Designing a minibinder against a hydrophobin

A phenylalanine in a target loop, flanked by a glycine and a second phenylalanine, marks this site on a hydrophobin from Hymenochaetales fungi. All structures and binding effects here are model predictions, and experiments might disagree.

Target sequence: MRFNQILTVSFIYLATGAFAQQCNQGGGFFSCSDAQTACNSVTTGTIKLGNQETARQIGGFGSAQVWLTRAKTSATNGNMHDLCVDIFNSCCAGQSFAQKSTIALQNGEQGSVQIIPS

Starting binder, 94 residues: GVRLTYLEDGDYELTYNPEEDEGLSEEEFRELIRRTARRIAEETYRRKGYAKSDPRLANRVYERAMRVFTRQFEYEEQALAQIIAQEIARVLSE

Modelled complex:
């Protein structure tokens, strides 16, 4: 009998890990110091995607990029910067590296802010 | 419980026997992941010379650790991958 009986451990993590944000969604790593700088580069001003625009890079530095994805957003205030900082604080806490990490837009808006490797 | 058996260099086997008192708790399993990641990171530094701050070190440790811990599993690979990535990131922050 192999590790197949660790279903309970994996299932528990799935059941308890349902958050508005998700960390380490696979792929390559970015450095968390670069992610902090990348989040700080995100404008606190209004961001509006074009009619055909489904994603836009809204920040970046070194190994980290910040993207706004799948939003049909009109004008947005500083929410994108704050969401980036929320991802950083949750997924990079006490860590030097993370993988793609995402937070859903709030207040009924569809879309997400992501930090991904460059 | 879950029993670890060391095999050849860099390899080991995990087995579950519910009739044994021995086994790994969640924290013991996470410590096993951390221990494995440290070993792989040390080997990677010796072979490749990647700096501790280089994302290529983190990526190589992740690829190797994923192979070790998921080769005997057929389900829930995403949740396990997230745990592995968390513990690797913690190890490389030391």

That phenylalanine is target F29. Initially, the binder's second helix lies against it and target F97, the third helix reaches target N24, Q95 and S96, and scattered side chains meet the target's N-terminus. Mutations always refer to the binder, and each round is compared with the working design, the best so far.

Round 1. S53N changes a binder loop serine that grazes target F97. Where does this variant land relative to the starting design? Prediction: above it, so S53N enters the working design. The binder shifts position, yet the asparagine still only grazes target F97, leaving the gain unexplained by its contacts.

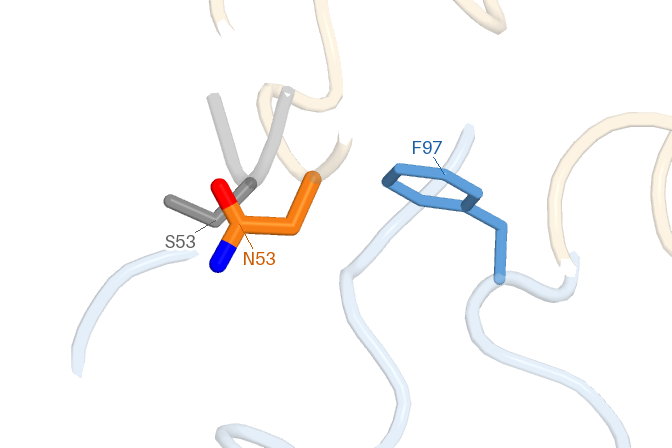
S53N beside target F97, with the old side chain gray, the new one orange and target residues blue. Each close-up shows one of several predicted models, with close polar atoms joined by dashes; only those that persist from model to model count as bonds in the text.

Round 2. L7Q replaces a first-strand leucine resting on target N4, and Q82K replaces a third-helix glutamine hydrogen-bonded to the backbone of target C23. Is there a binding penalty? Prediction: yes, and the pair is dropped. The binder moves, its Q7 finds no lasting partner, and its K82 merely brushes target A15 and N24. Either lost interaction could be responsible.

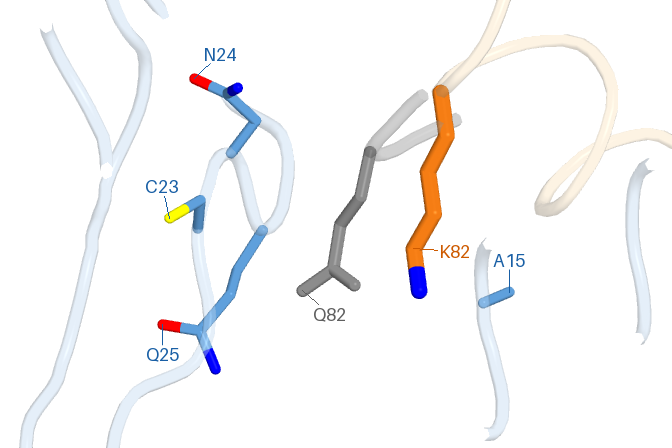
Q82K with target A15, C23, N24 and Q25.

Round 3. P55V replaces a second-helix proline lying against target F97. Does it do anything to binding? Prediction: yes, it weakens it greatly, and the proline stays. No reliable docking emerges, so contacts offer no explanation. Proline restricts the backbone, and this particular sequence may depend on that restraint.

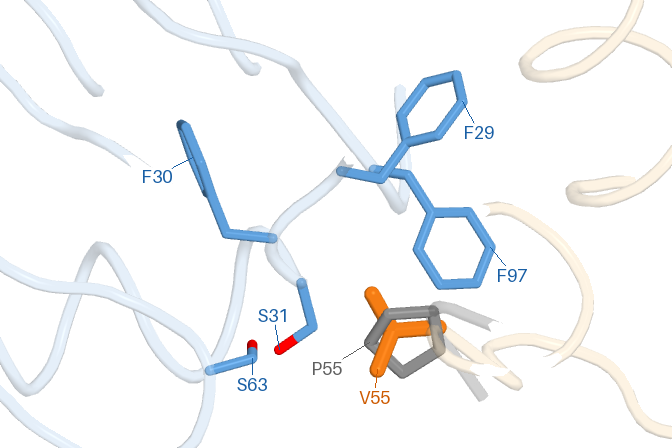
P55V with target F29, F30, S31, S63 and F97.

Round 4. Y6W enlarges a first-strand tyrosine that has no stable target contact. Is it worth synthesizing for tighter binding? Prediction: no, it probably binds worse, and it is set aside. The tryptophan finds no partner either, but the binder shifts. The larger ring may disturb the binder's own packing.

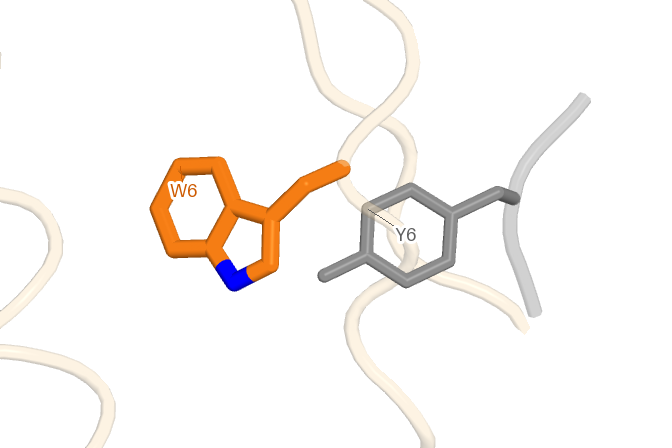
Y6W, with the old binder laid onto the new pose and no target residue close enough to draw.

Round 5. E26F, Y62N, E76I and A89N arrive together. Binder Y62, in the second helix, lies against target F29 and Q99, and A89, in the third, against target Q95; neither glutamate holds a contact. Where does the variant land? Prediction: far below the working design, which stands. The model cannot place it confidently. Removing the aromatic ring beside target F29 is a plausible cause, though not an isolated one.

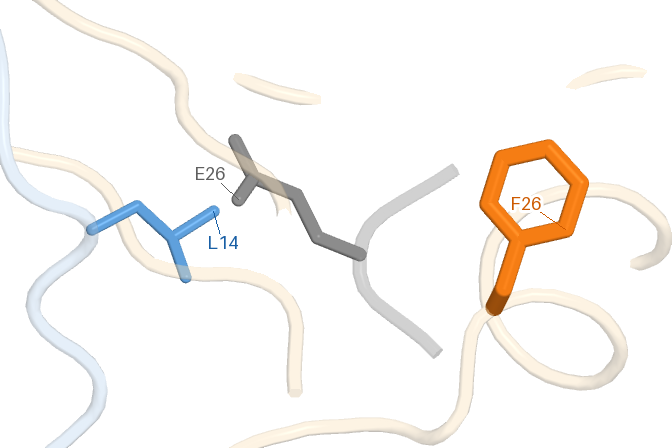
E26F near target L14, with the variant laid onto the earlier design's pose.

Round 6. L7G, L14Q, A85V and L92T alter both strands and the third helix. Binder L7 meets target N4, binder L14 grazes target L7, and binder A85 and L92 rest on target N24 and F97 respectively. Does binding pay a price? Prediction: yes, a heavy one, and all are discarded. No dependable complex forms. Losing three leucines could cost hydrophobic packing, while β-branched valine and threonine suit helices less well.

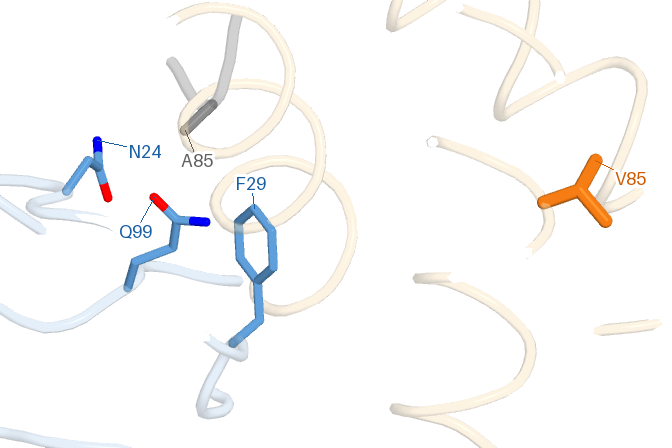
A85V with target N24, F29 and Q99, the variant laid onto the earlier design's pose.

Round 7. N17D, P55V, L57F and E76N are combined. Of the original residues, only binder P55 has a steady contact, with target F97. Does binding change? Prediction: yes, it strengthens, and all four join the working design. The binder shifts, and its V55 nestles against target F29, F30 and F97, a natural setting for a hydrophobic side chain. The other three make no lasting contact. Because P55V alone fared so poorly, at least one of them seems to help indirectly.

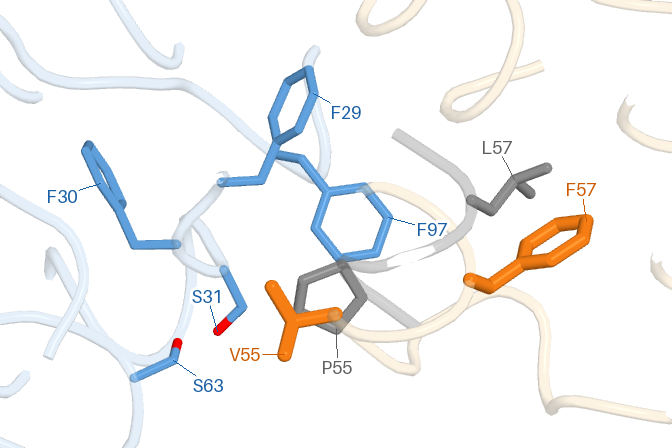
P55V and L57F with target F29, F30, S31, S63 and F97.

Round 8. E26D shortens a first-helix glutamate now touching target S10, and A58G strips the methyl group from a second-helix alanine against target F29 and F97. Is this pair worth making? Prediction: no, it probably binds far worse, and it is left behind. Its placement is uncertain. Glycine could both leave a gap beside the rings and loosen the helix, although E26D may contribute.

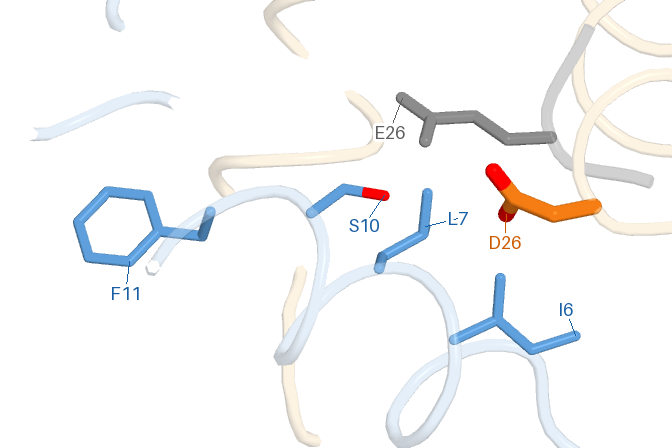
E26D with target I6, L7, S10 and F11.

Round 9. N59I and Q82F replace amides in the second and third helices that hydrogen-bond to the backbone of target F29 and C23 respectively. Where does this variant stand? Prediction: far below the working design, so both amides remain. No trustworthy arrangement appears. Neither new side chain can form those hydrogen bonds, which likely leaves polar backbone groups unsatisfied.

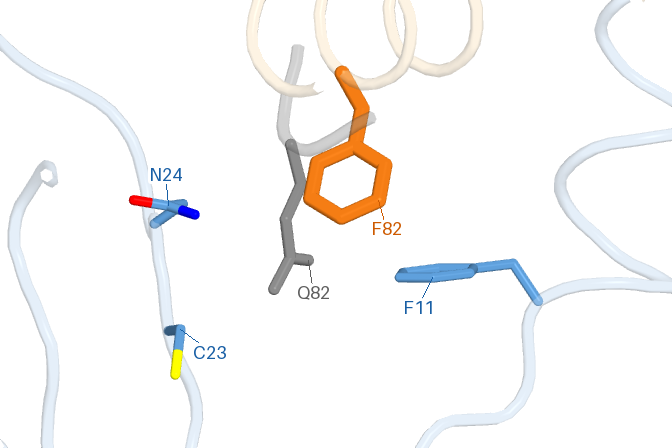
Q82F with target F11, C23 and N24, the variant laid onto the earlier design's pose.

Round 10. F29Y adds a hydroxyl to the binder's own F29, a first-helix residue against target F3. I88V trims a third-helix isoleucine that skims target F29. Any binding penalty? Prediction: none; it is a bonus, and both are adopted. Binder Y29 now leans on target L7, while V88 still skims target F29. The changed ring contact may help, but the two effects cannot be separated.

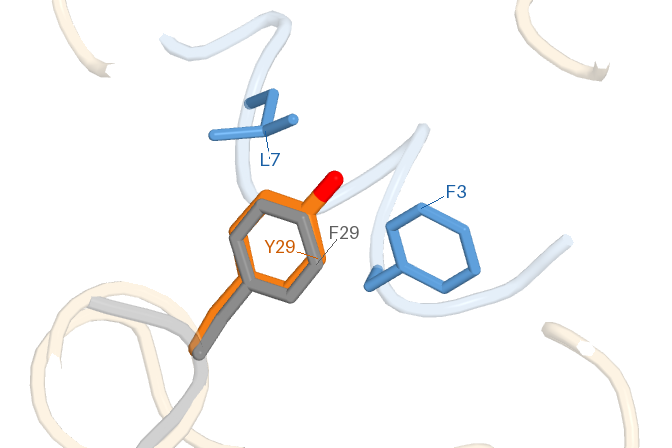
Binder mutation F29Y with target F3 and L7.

Round 11. E22T removes a loop glutamate that forms a salt bridge with target R2. S93R replaces a third-helix serine that touches target Q95 and hydrogen-bonds to the backbone of target S96. Is binding affected? Prediction: yes, it weakens sharply, and neither is kept. Binder R93 still meets target Q95, but the salt bridge and hydrogen bond disappear, probably explaining the drop. In the shifted complex, binder V55 trades target S31 for F29, and binder A85 leaves target N24.

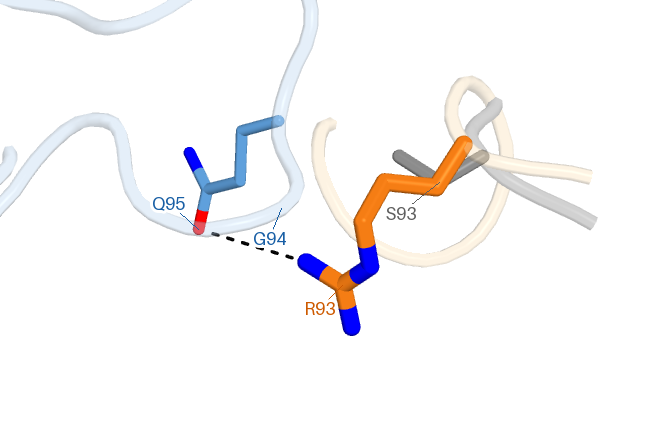
S93R with target G94 and Q95, the old binder laid onto the new pose.

Round 12. F73Y adds a hydroxyl to a loop phenylalanine lying against target N4 and L7. Does it merit synthesis for tighter binding? Prediction: no, it likely binds worse, so phenylalanine stays. The tyrosine holds no target contact, and binder V55 loses target S63. A polar tip may be unwelcome against this largely hydrophobic stretch.

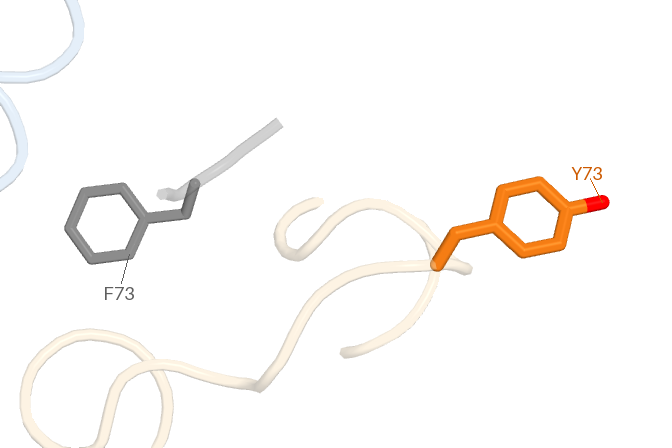
F73Y, with the old binder laid onto the new pose and no target residue near enough to show.

Round 13. Y75M changes a loop tyrosine currently without a partner, and A89P changes a third-helix alanine lightly touching target F29, Q95 and F97. Where does the pair land? Prediction: below the working design, which is unchanged. Binder P89 presses closer to those same residues and M75 brushes target V9. However, the binder shifts, its Y62 leaving target Q99 and its S93 no longer resting on target Q95. Proline may distort the helix enough to outweigh its added contact.

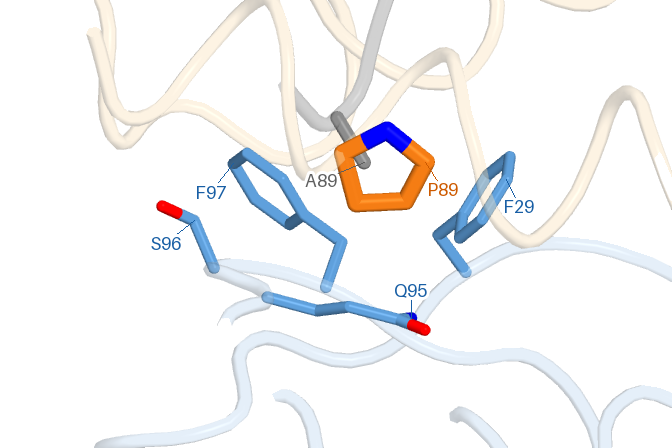
A89P with target F29, Q95, S96 and F97.

Round 14. E22D and F73R alter loop residues, one paired with target R2, the other against target N4 and L7. Q86W and R90M alter third-helix residues that both skim target Q95, with binder Q86 also near target N24. Is there a cost to binding? Prediction: yes, a large one, and none is retained. The model settles on no convincing complex. A positive charge replacing binder F73, near target R2, is one suspect among several.

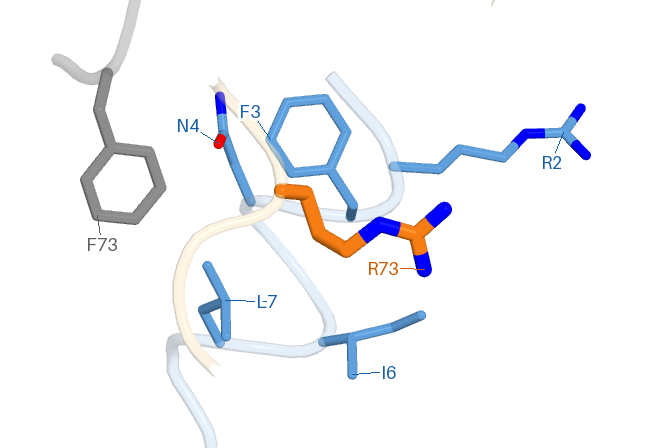
F73R with target R2, F3, N4, I6 and L7, the variant laid onto the earlier design's pose.

Round 15. Y29F restores the binder's first-helix phenylalanine in place of a tyrosine resting on target L7. R90T shortens a third-helix arginine that grazes target Q95. Do they move binding at all? Prediction: yes, they strengthen it, and both carry forward. Binder F29 has no steady contact, but T90 hydrogen-bonds through its backbone to target Q95. Binder V55 and A89 settle against target F29, with V55 releasing target S31. Closer seating of the helices may explain the gain, though neither mutation is tested alone.

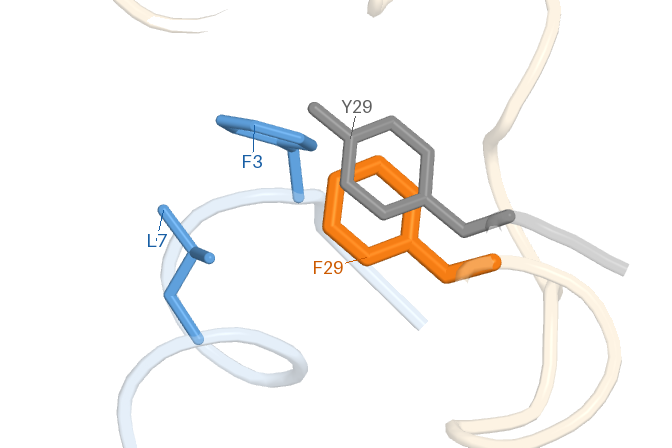
Binder mutation Y29F with target F3 and L7.

Round 16. A79N replaces a third-helix alanine with no lasting target contact. Is it worth making for tighter binding? Prediction: no, it probably binds much worse, and alanine is kept. The new asparagine also lacks a partner, while the binder shifts and its N59 gains packing against target F29. These contacts do not explain the loss; asparagine's poorer fit in helices might.

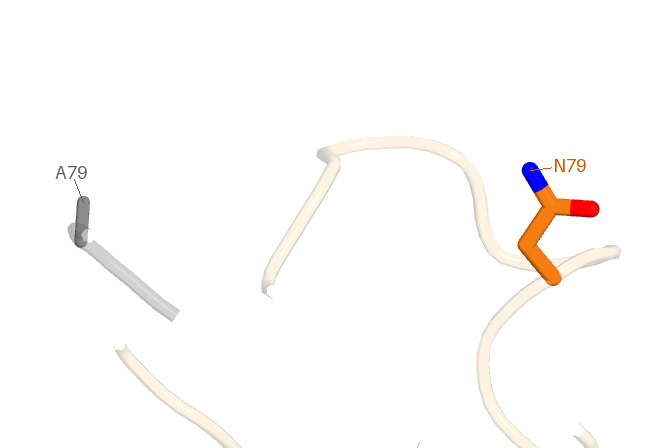
A79N, with the old binder laid onto the new pose and no target residue within drawing range.

Round 17. G23N, N59I, Y62F and L92D come together. Binder G23, in a loop, brushes target M1. On the helices, binder N59 hydrogen-bonds to the backbone of target F29, Y62 meets target F29 and Q99, and L92 covers target F97. Where does this variant fall? Prediction: far below the working design, and it goes no further. Its docking is unresolved. A charge against target F97 and the missing amide are both plausible liabilities.

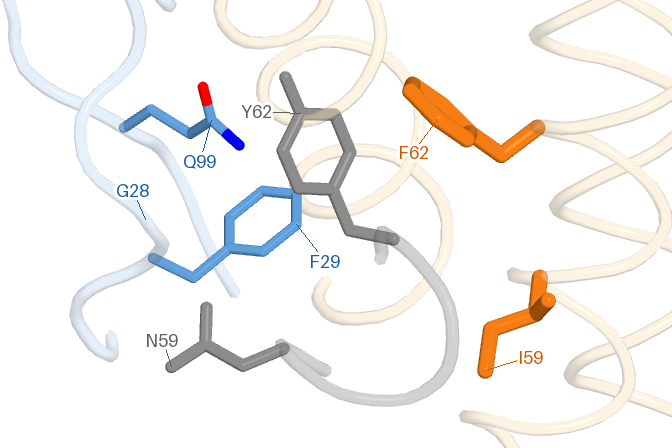
Y62F and N59I with target G28, F29 and Q99, the variant laid onto the earlier design's pose.

Round 18. E26P, V55I, A85G and Q86A span all three helices. Binder E26 grazes target Y13, and V55 sits among target F29, F30, S63 and F97. Binder A85 and Q86 rest on target N24, with A85 also on target Q99. Any penalty for binding? Prediction: yes, a severe one, so the working design holds. The binder shifts: its I55 keeps the rings but loses target S63, P26 has no partner, and G85 and A86 make only glancing contact. Binder Q82 loses target C23 and N24, meeting target Q25 instead. Proline and glycine may unsettle the helices that position these groups.

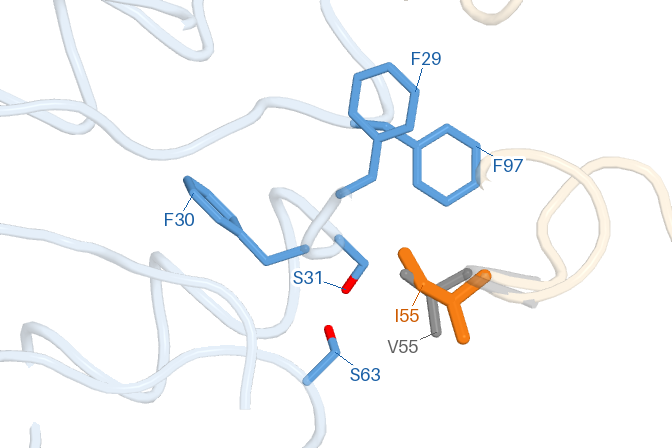
V55I with target F29, F30, S31, S63 and F97.

The best design comes from round 15 and carries N17D, S53N, P55V, L57F, E76N, I88V and R90T. It is predicted to bind far better than the start, with a confidently modelled interface.

Final sequence: GVRLTYLEDGDYELTYDPEEDEGLSEEEFRELIRRTARRIAEETYRRKGYAKNDVRFANRVYERAMRVFTRQFEYNEQALAQIIAQEVATVLSE

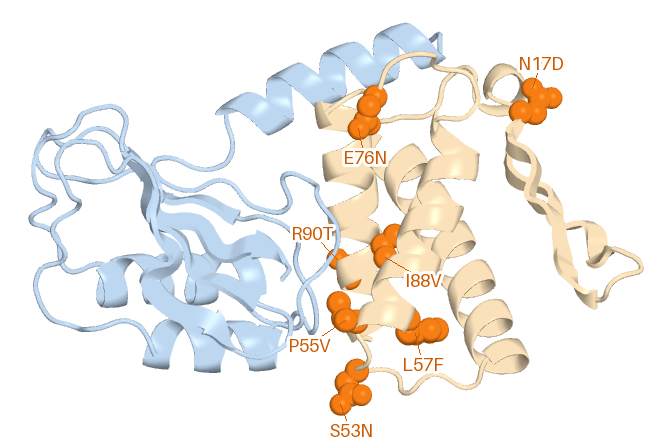
The final complex, with the target pale blue, the binder pale orange and side chains that differ from the start as orange spheres.

What does this target want? The predictions favor hydrophobic cover for target F29 and F97: compact side chains at binder V55, A58, V88 and A89, with larger ones at Y62 and L92. Valine at 55 is favored only alongside its round 7 companions. Binder F73 adds a nonpolar ring against target F3.

Around that patch, they favor hydrogen-bonding partners for the target's loop backbone: the amides of binder N59, Q78 and Q82 for target F29, Q25 and C23, and the small binder S93 for target S96. Binder T90 and S93 also engage target Q95, while binder A85 and Q86 lie against target N24.

The predictions discourage replacing the amides at 59 and 82 with hydrophobic groups, putting polar groups at 73 or 92, and introducing glycine or proline into the helices, although most of this evidence comes from combined mutations. Even positions without target contacts need care, as Y6W and A79N suggest.